A tryptophan, its broad ring set on a helix between charged and greasy neighbours, is the landmark of this mostly helical site on a DUF5082 family protein from Ligilactobacillus ruminis. The binder is a 63-residue miniprotein, two helices joined by an acidic loop. All structures here are computed, and every verdict on binding reflects the quality of a predicted interface, with no experiment behind it.

Target sequence: MSNKTDAITRTKSYRRKISRNRSNIQKKYVEISKLKRKIERLEKANSRLTSIRNSTYGAWSSDFNKIKSMRYKDFKGDQRTKFNNSLARIEHEAKLWENKTGDQSDKIRNKIVQLRNEVASRECDISNLRSMISIYESMVKTLEG

Starting binder sequence: MDDFFRRAVEEQTDVVTDLIEDDDDDEDDDEDEEEEEELIELIEQAADGIARALAELLSRLEE

A model of the two together, with the target as the first chain:
Amino acid sequence: MSNKTDAITRTKSYRRKISRNRSNIQKKYVEISKLKRKIERLEKANSRLTSIRNSTYGAWSSDFNKIKSMRYKDFKGDQRTKFNNSLARIEHEAKLWENKTGDQSDKIRNKIVQLRNEVASRECDISNLRSMISIYESMVKTLEG
Amino acid sequence: MDDFFRRAVEEQTDVVTDLIEDDDDDEDDDEDEEEEEELIELIEQAADGIARALAELLSRLEE
């Protein structure tokens, strides 16, 4: 008699734990879905940024090298100095842009790694919650049997 | 010469910061897509500015 009452009470407790863990699993799936959408958007943004950065700077670098290799010693003095100063300034701005855009890509990449780790952590949580549900289900089966 | 390129890089950095921010995850994904497009537009604007400055310099060679 007392053992049957205790078994009913314990079964109710385990079933509440099963329900609570299932709810937590669903919350983890929602979180994972949001994280994966963010990862996909960041990967797309980083891919576009990197493609534009590399192709654009490559074209400019080729142009700078062509201009530097051109024979234009026919104009000298003040005009040549102003031209060289303008070229140097434009090249400096192009290098600055390329470097800073690369830093931005690195930040995006680091964020993607962080988000992937958060997905993996939540997948581990789900696995643990499922293992606990299996244990609780086994305990209920024993008590009812 | 004006501060166009410096400002463009700063705007790119601001948008990247917003893009990677771990926000409180309200479900308005349209805002994130707009931030991605803004970043690409800023990058293209900066690239066009440098290309225009180089083209102007090259036109001085053709005088």
């Amino acid at each position: 008699m007392s053992n049957k009452t205790d078994a009913i009470t314990r079964t109710k407790s385990y079933r509440r734990k099963i329900s609570r863990n299932r709810s937590n699993i669903q919350k983890k799936y929602v979180e994972i879905s949001k994280l994966k959408r963010k990862i996909e958007r960041l990967e797309k943004a980083n891919s576009r940024l990197t493609s534009i950065r590399n192709s654009t700077y490559g074209a400019w670098s080729s142009d700078f090298n062509k201009i530097k290799s051109m024979r234009y010693k026919d104009f000298k003095g003040d005009q040549r100095t102003k031209f060289n100063n303008s070229l140097a300034r434009i090249e400096h701005e192009a290098k600055l842009w390329e470097n800073k855009t690369g830093d931005q890509s690195d930040k995006i990449r680091n964020k993607i790694v962080q988000l992937r780790n958060e997905v993996a952590s939540r997948e581990c949580d789900i696995s643990n919650l499922r293992s606990m549900i299996s244990i609780y289900e086994s305990m209920v089966k024993t008590l009812e049997g | 010469m004006d501060d166009f390129f410096r400002r463009a890089v700063e705007e790119q950095t601001d948008v990247v910061t917003d893009l990677i921010e771990d926000d409180d995850d309200d479900e308005d994904d349209d805002e994130d897509e707009e931030e991605e497009e803004e970043l690409i537009e800023l990058i293209e604007q900066a690239a066009d500015g440098i290309a225009r400055a180089l083209a102007e310099l090259l036109s001085r060679l053709e005088e």

The landmark is target W97, which both binder helices touch at the start. Every substitution below is in the binder, and each design is compared with the parent, the best design up to that point.

The first design makes I20V at the end of the first helix, where isoleucine rests against target I108 and K111. Predicted affinity is essentially unchanged. Valine keeps both neighbours and the backbone hydrogen bond to K111, so the extra carbon seems dispensable. The parent stays.

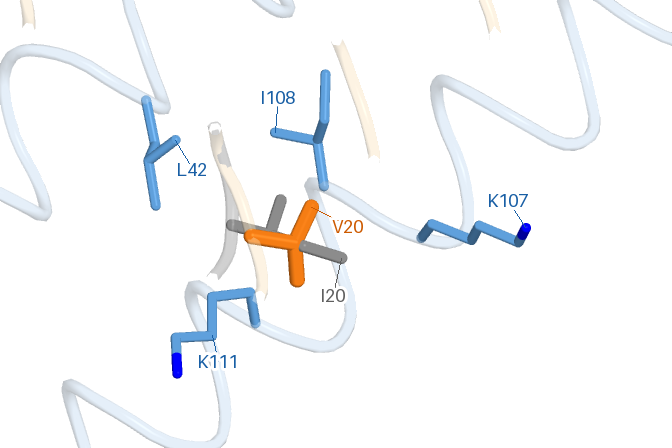
I20V near target L42, K107, I108 and K111, with the old side chain gray, the new one orange and the target's residues blue. Only one of the repeated predictions is pictured each time, with dashes for its possible hydrogen bonds; only those that persist from model to model count as bonds in the text.

I43V makes the same trim in the second helix, where isoleucine lies against target L49, I52 and W97. This design ranks higher and becomes the parent. Valine holds the same partners, while binder E44 reaches target I52 and binder A47 reaches target T56. The smaller side chain may let the helix settle closer.

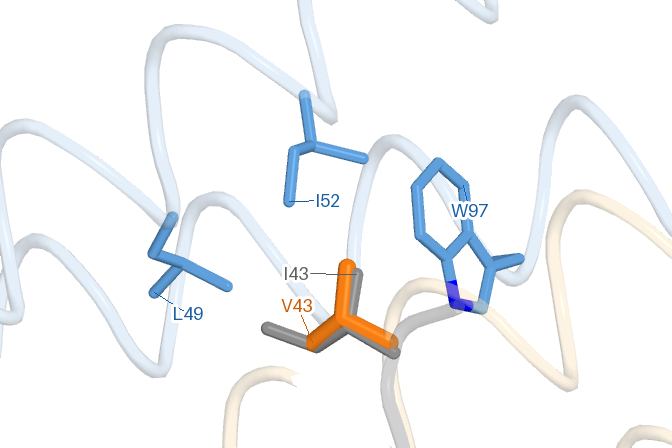
I43V with target L49, I52 and W97.

V16S puts a small polar residue in place of a valine that touches target Q104 and I108. The result is a large predicted loss. Serine finds no steady partner, and the hydrogen bond from binder Q12 to target W97 disappears, along with the contact between binder L19 and target L42. Valine's nonpolar surface probably helps seat the first helix, and it is retained.

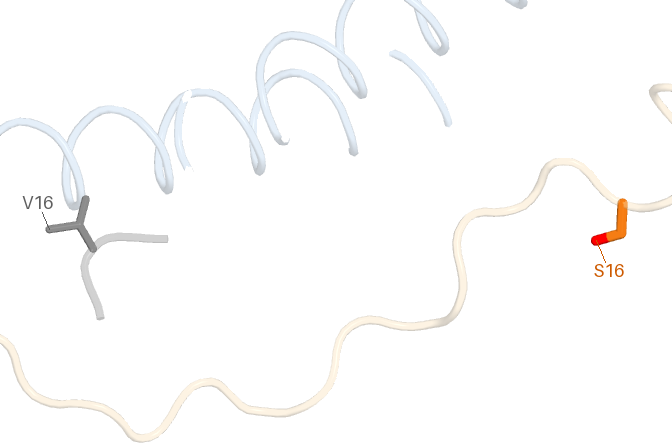
V16S, with the old binder laid onto the new pose and no target residue close enough to be drawn.

Next come E36Q and I50Y. Binder E36 touches target K44 and A45 and forms a salt bridge with R48, while binder I50 sits against target W60 and A94. The design is expected to be a weaker binder and is dropped. Glutamine gives up the salt bridge and hydrogen-bonds to the backbone of target R41. Tyrosine keeps W60 but leaves A94 for target F64, I90 and a hydrogen bond to D63. Lost charge, added bulk or both could be responsible.

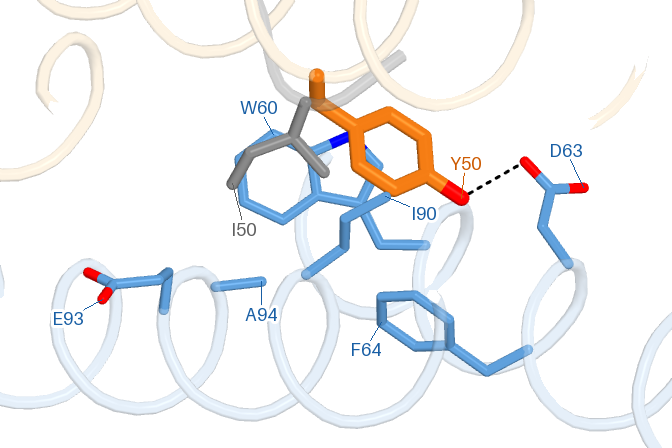
I50Y among target W60, D63, F64, I90, E93 and A94.

Q12S and L54I alter both helices. The glutamine hydrogen-bonds to target W97, T101 and Q104, and the leucine contacts target W60, F64 and I90. Predicted affinity is higher, and both are carried forward. Serine keeps only the bond to Q104, and isoleucine trades I90 for target D63. Meanwhile binder F5 reaches W97, and binder V43 gains T101 and a backbone hydrogen bond to W97. Shortening residue 12 may make room around the tryptophan, though neither substitution is tested alone.

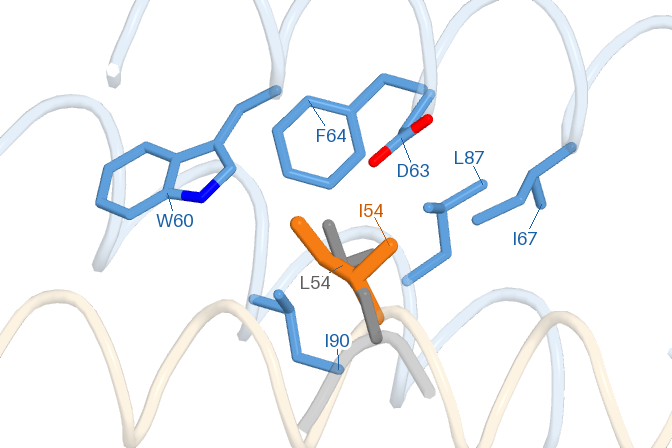
L54I with target W60, D63, F64, I67, L87 and I90.

L19W enlarges a leucine that touches target L42 and makes a backbone hydrogen bond to K38. On this parent it is predicted to be very harmful, so leucine stays. Tryptophan keeps L42 and adds target A45 but lacks the bond to K38. The ring may sit awkwardly in this setting, although the contacts hardly explain so large a drop.

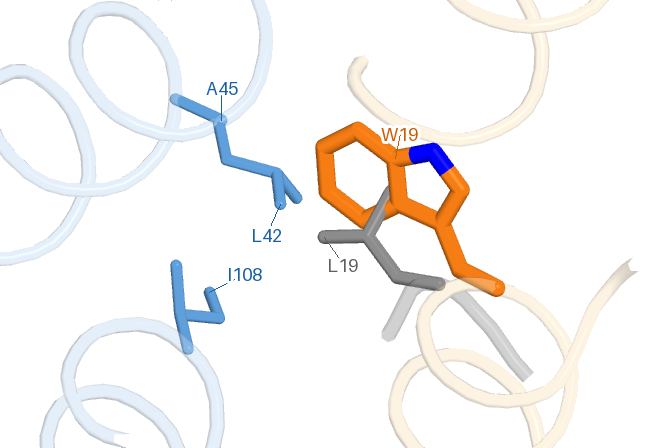
L19W beside target L42, A45 and I108.

The next design combines S12Q, I20F and I50D. Binder S12 hydrogen-bonds to target Q104, binder I20 lies against target I108 and K111, and binder I50 touches target W60, A94 and W97. It ranks far lower and is discarded. The model cannot place the binder reliably, so there are no new contacts to read. A carboxylate between tryptophans is a plausible culprit, since burying charge is costly, but the other substitutions may contribute.

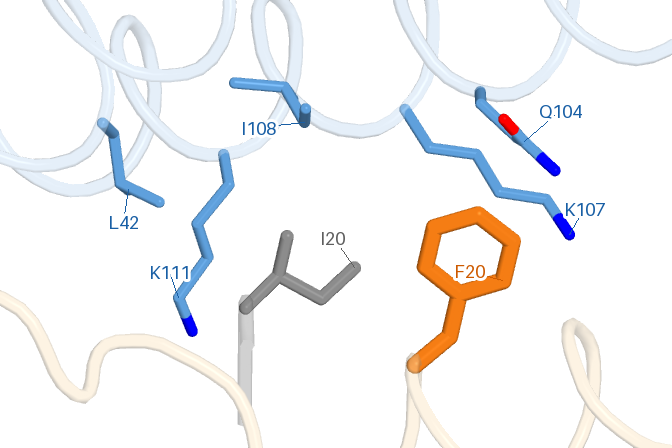
I20F, with the variant laid onto the earlier design's pose, near target L42, Q104, K107, I108 and K111.

E37D shortens a glutamate paired with target R48, and L61E puts a charge where leucine meets target I67, M70, F75 and F83. Predicted affinity is lower, and the parent stands. Aspartate preserves the salt bridge, but the new glutamate keeps only M70, and binder R60 loses target F83. The likelier cause is L61E, because a charged group suits this greasy patch poorly.

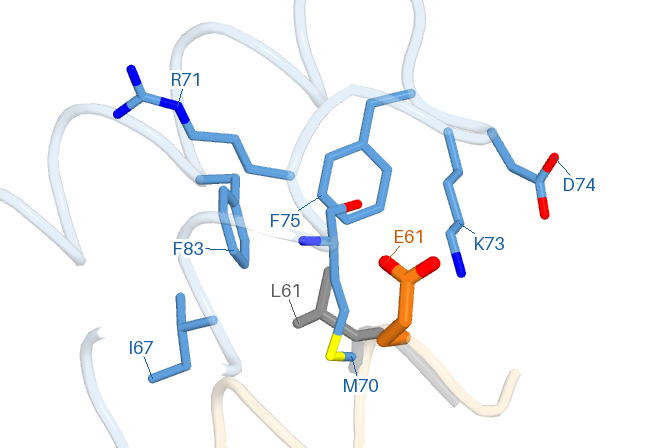
L61E with target I67, M70, R71, K73, D74, F75 and F83.

L61F offers that patch an aromatic ring instead, alongside E27L at a loop position with no steady target partner. The pair is predicted to be harmless but brings no gain, and is not kept. Binder L27 remains unengaged, while phenylalanine holds target M70 and F83 and exchanges I67 and F75 for R71 and Y72. One set of contacts apparently compensates for the other.

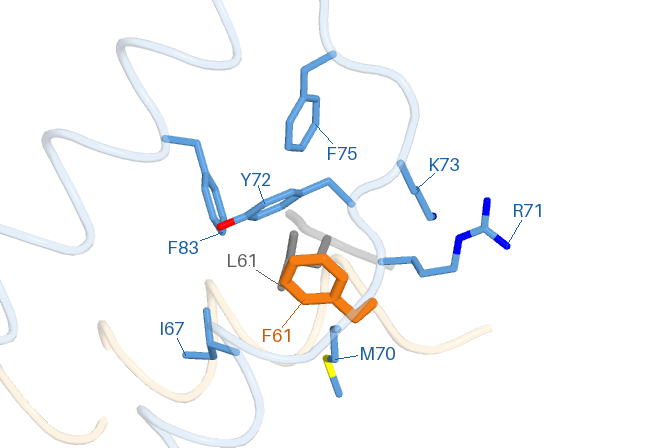
L61F with target I67, M70, R71, Y72, K73, F75 and F83.

L58R replaces a leucine that leans on target I67. The design ranks level with the parent, which remains. Arginine still touches I67 and forms a salt bridge with target D63, but it also approaches the positive charge of target K66. Attraction and repulsion may roughly cancel.

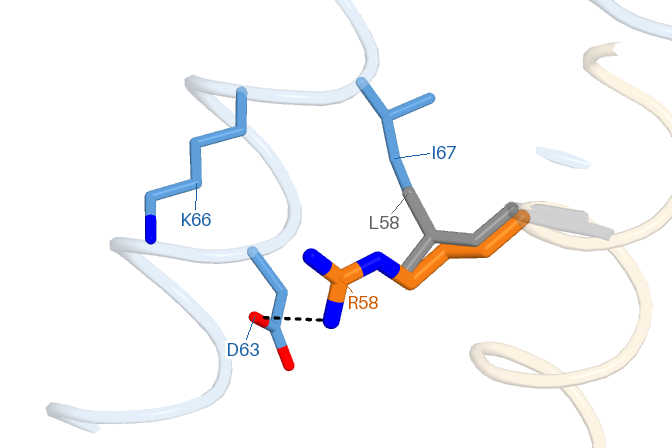
L58R beside target D63, K66 and I67.

E37P, I50V and L57V all fall in the second helix. Binder E37 pairs with target R48, binder I50 touches target W60, A94 and W97, and binder L57 nestles among target I67, F83, S86, L87 and I90. A large predicted loss rules the design out. No trustworthy arrangement of the complex emerges. Proline could disrupt the helix and the valines could leave gaps, but these effects cannot be separated.

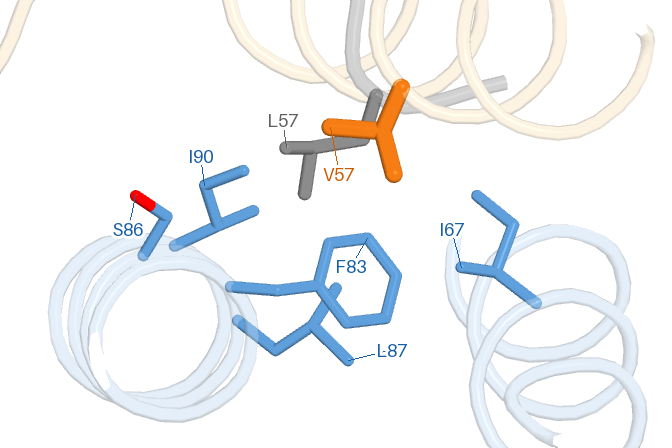
L57V with target I67, F83, S86, L87 and I90.

I50V now appears with I54R and R60Q. Besides the contacts of I50 just described, binder I54 touches target W60, D63 and F64, and binder R60 touches target F83. This design is expected to be a much weaker binder and is set aside. Valine retains only W60, glutamine merely grazes F83, and the new arginine leaves both aromatic rings while forming a salt bridge with D63. The ion pair seems a poor exchange for so much nonpolar contact.

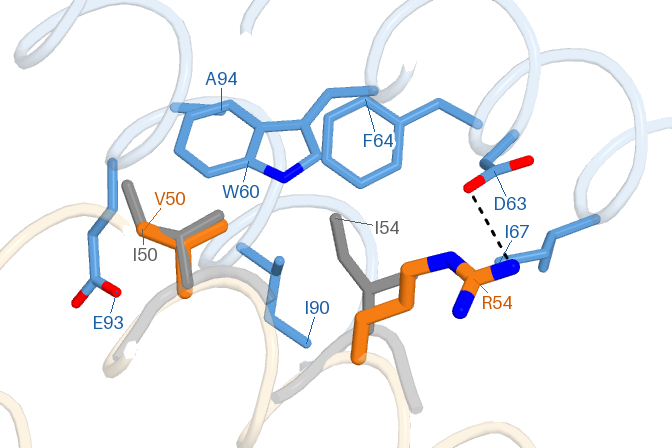
I54R and I50V with target W60, D63, F64, I67, I90, E93 and A94.

R6H, V9L and L19W change the first helix. Binder R6 has no steady partner, binder V9 touches target K100, and binder L19 still meets target L42 and K38. The outcome is a predicted gain, and all three enter the parent. Histidine only brushes target E93 and L96, but leucine spreads across target L96, W97 and K100, and binder T17 gains a hydrogen bond to target K107.

Tryptophan touches target L42 and A45, just as it did when it ranked far lower alone, so its effect appears to depend on its companions. Fuller coverage of W97 by binder L9 is an attractive explanation for the gain, though an unproven one.

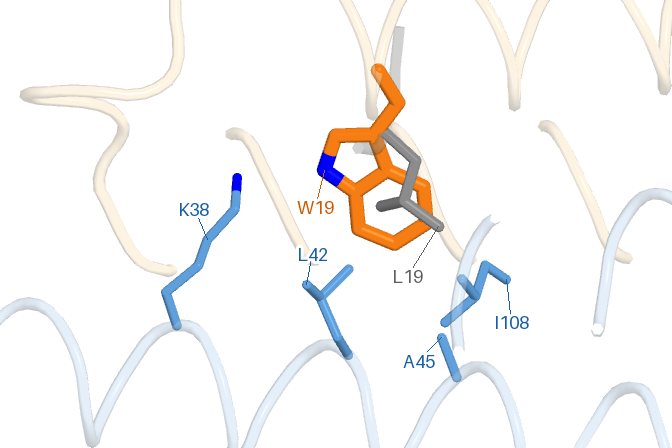
L19W with target K38, L42, A45 and I108.

E27I removes a loop glutamate that now pairs with target K38, and I50E replaces an isoleucine touching target W60, E93 and A94. Predicted affinity is far lower, and neither is kept. Binder I27 has no steady partner. The new glutamate keeps its neighbours, adds target I90 and hydrogen-bonds to the backbone of A94, but brings its negative charge close to E93. That repulsion, with the cost of burying an acid, probably outweighs the added contacts, and the lost salt bridge may matter too.

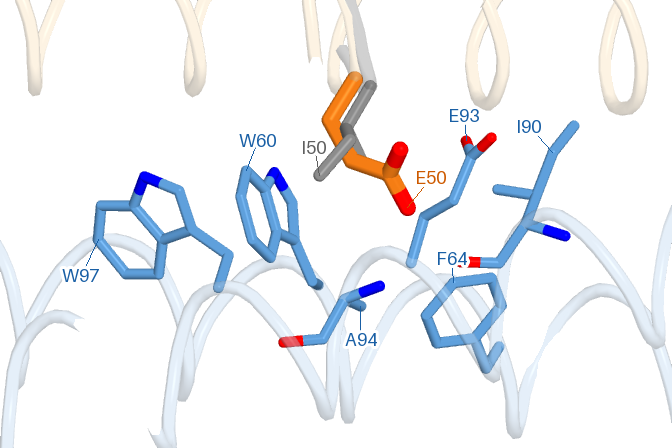
I50E among target W60, F64, I90, E93, A94 and W97.

I20V returns with L57F and L61F. Binder I20 contacts target I108 and K111, both leucines touch target I67 and F83, and L57 also meets target L87 and I90, while L61 meets target M70, R71 and F75. The ranking hardly moves, and the parent is retained. Valine preserves its contacts, binder F57 adds target S86, and binder F61 shifts to target F75, K82 and F83. This region seems to accommodate phenylalanine without rewarding it.

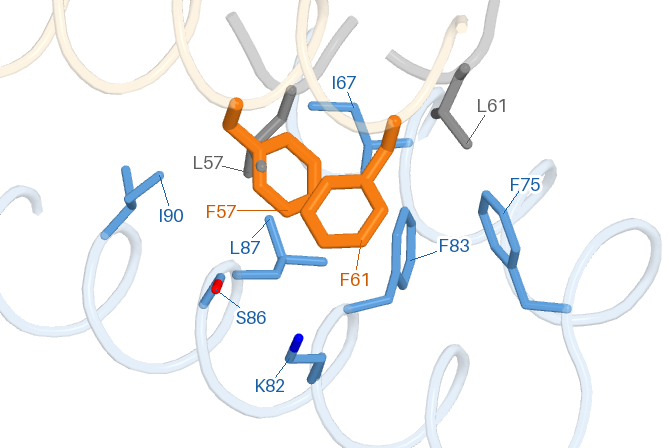
L57F and L61F with target I67, F75, K82, F83, S86, L87 and I90.

In the design with L9V, T17R and E36W, the outgoing leucine covers target L96, W97 and K100, the threonine bonds to target K107, and the glutamate forms salt bridges with target R41, K44 and R48. Together they are predicted to be very harmful and are rejected. Valine loses L96, arginine has no steady partner, and tryptophan touches target A45 and I108 but cannot replace the salt bridges. Stripping an acid from this basic cluster is probably costly, though each substitution gives something up.

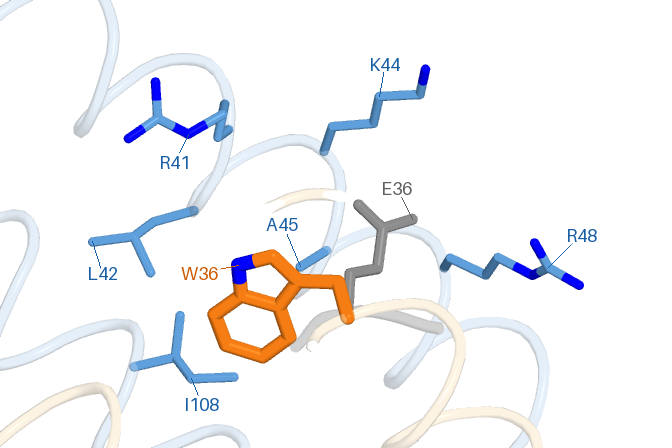
E36W with target R41, L42, K44, A45, R48 and I108.

T17D and I20V replace the threonine bonded to target K107 and the isoleucine against target I108 and K111. Predicted affinity stays about the same, as does the parent. Aspartate forms a salt bridge with K107, and valine adds K107 to its usual partners. A charge pair that is probably exposed to water may be worth little more than the hydrogen bond it replaces.

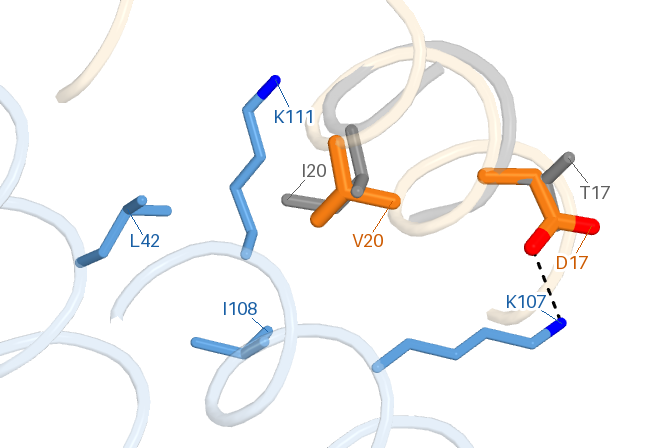
I20V and T17D near target L42, K107, I108 and K111.

D24P changes a loop residue with no steady partner, and L58R replaces a leucine now touching target K66 and I67. The combination is predicted to be neutral and is not adopted. Proline picks up target L35, while arginine keeps only I67, this time without a salt bridge. Position 58 again looks tolerant, perhaps because arginine's long stem can stand in for leucine.

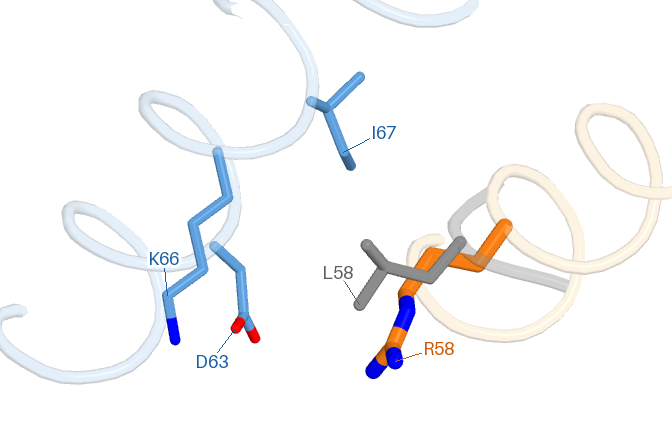
L58R with target D63, K66 and I67.

A51L, L58M and L61W rework the far end of the second helix. The alanine skims target W60, binder L58 touches target K66 and I67, and binder L61 contacts target I67, M70, R71, F75 and F83. The design ranks lower and is dropped. The new leucine engages W60, but binder A47 loses it. Methionine keeps its partners, and tryptophan keeps all but I67. Added bulk may displace the helix, though no single substitution can be blamed.

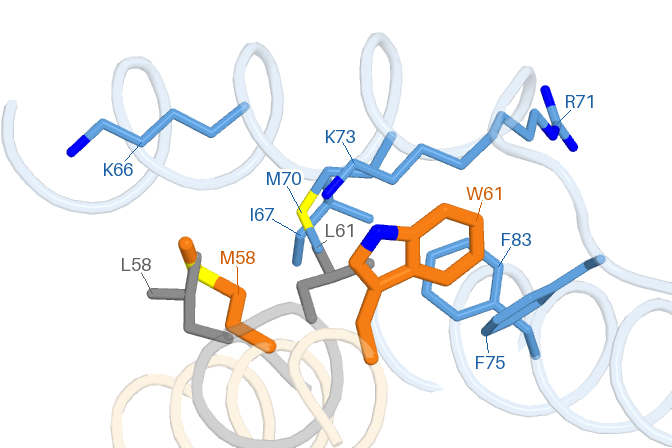
L61W and L58M with target K66, I67, M70, R71, K73, F75 and F83.

The best design overall carries R6H, V9L, Q12S, L19W, I43V and L54I. It ranks far higher than the start, and its interface is predicted with confidence.

Final binder sequence: MDDFFHRALEESTDVVTDWIEDDDDDEDDDEDEEEEEELIELVEQAADGIARAIAELLSRLEE

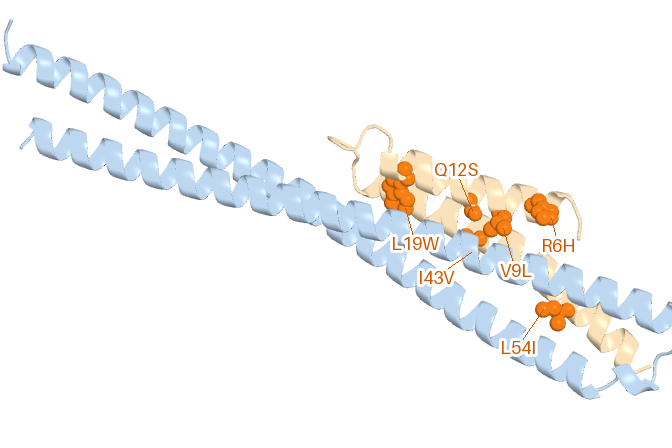
The whole final complex, with the target pale blue, the binder pale orange and side chains that differ from the start as orange spheres.

The predictions favor a long nonpolar face of modestly sized side chains. Binder F5, L9, V43 and A47 surround target W97, with valine preferred to isoleucine at 43. Binder I50 and I54 cover target W60, and every design replacing I50 ranks lower, although it is never changed alone. Binder L57 and L61 fill the patch around target I67 and F83, where phenylalanine is tolerated without benefit. On the first helix, position 16 favors valine over serine, 20 accepts isoleucine or valine, and S12 and T13 supply hydrogen bonds to target Q104. Tryptophan at 19 appears in a predicted gain only alongside H6 and L9.

The predictions also favor acids facing the target's basic stretch from K34 to R48, especially binder E36, with support from D26, E27, D32 and E37. They argue, mostly through combined substitutions, against charges at binder positions 50, 54 and 61, proline within the second helix, and piling on bulk near its end. Extra salt bridges from positions 17 and 58 bring no predicted gain.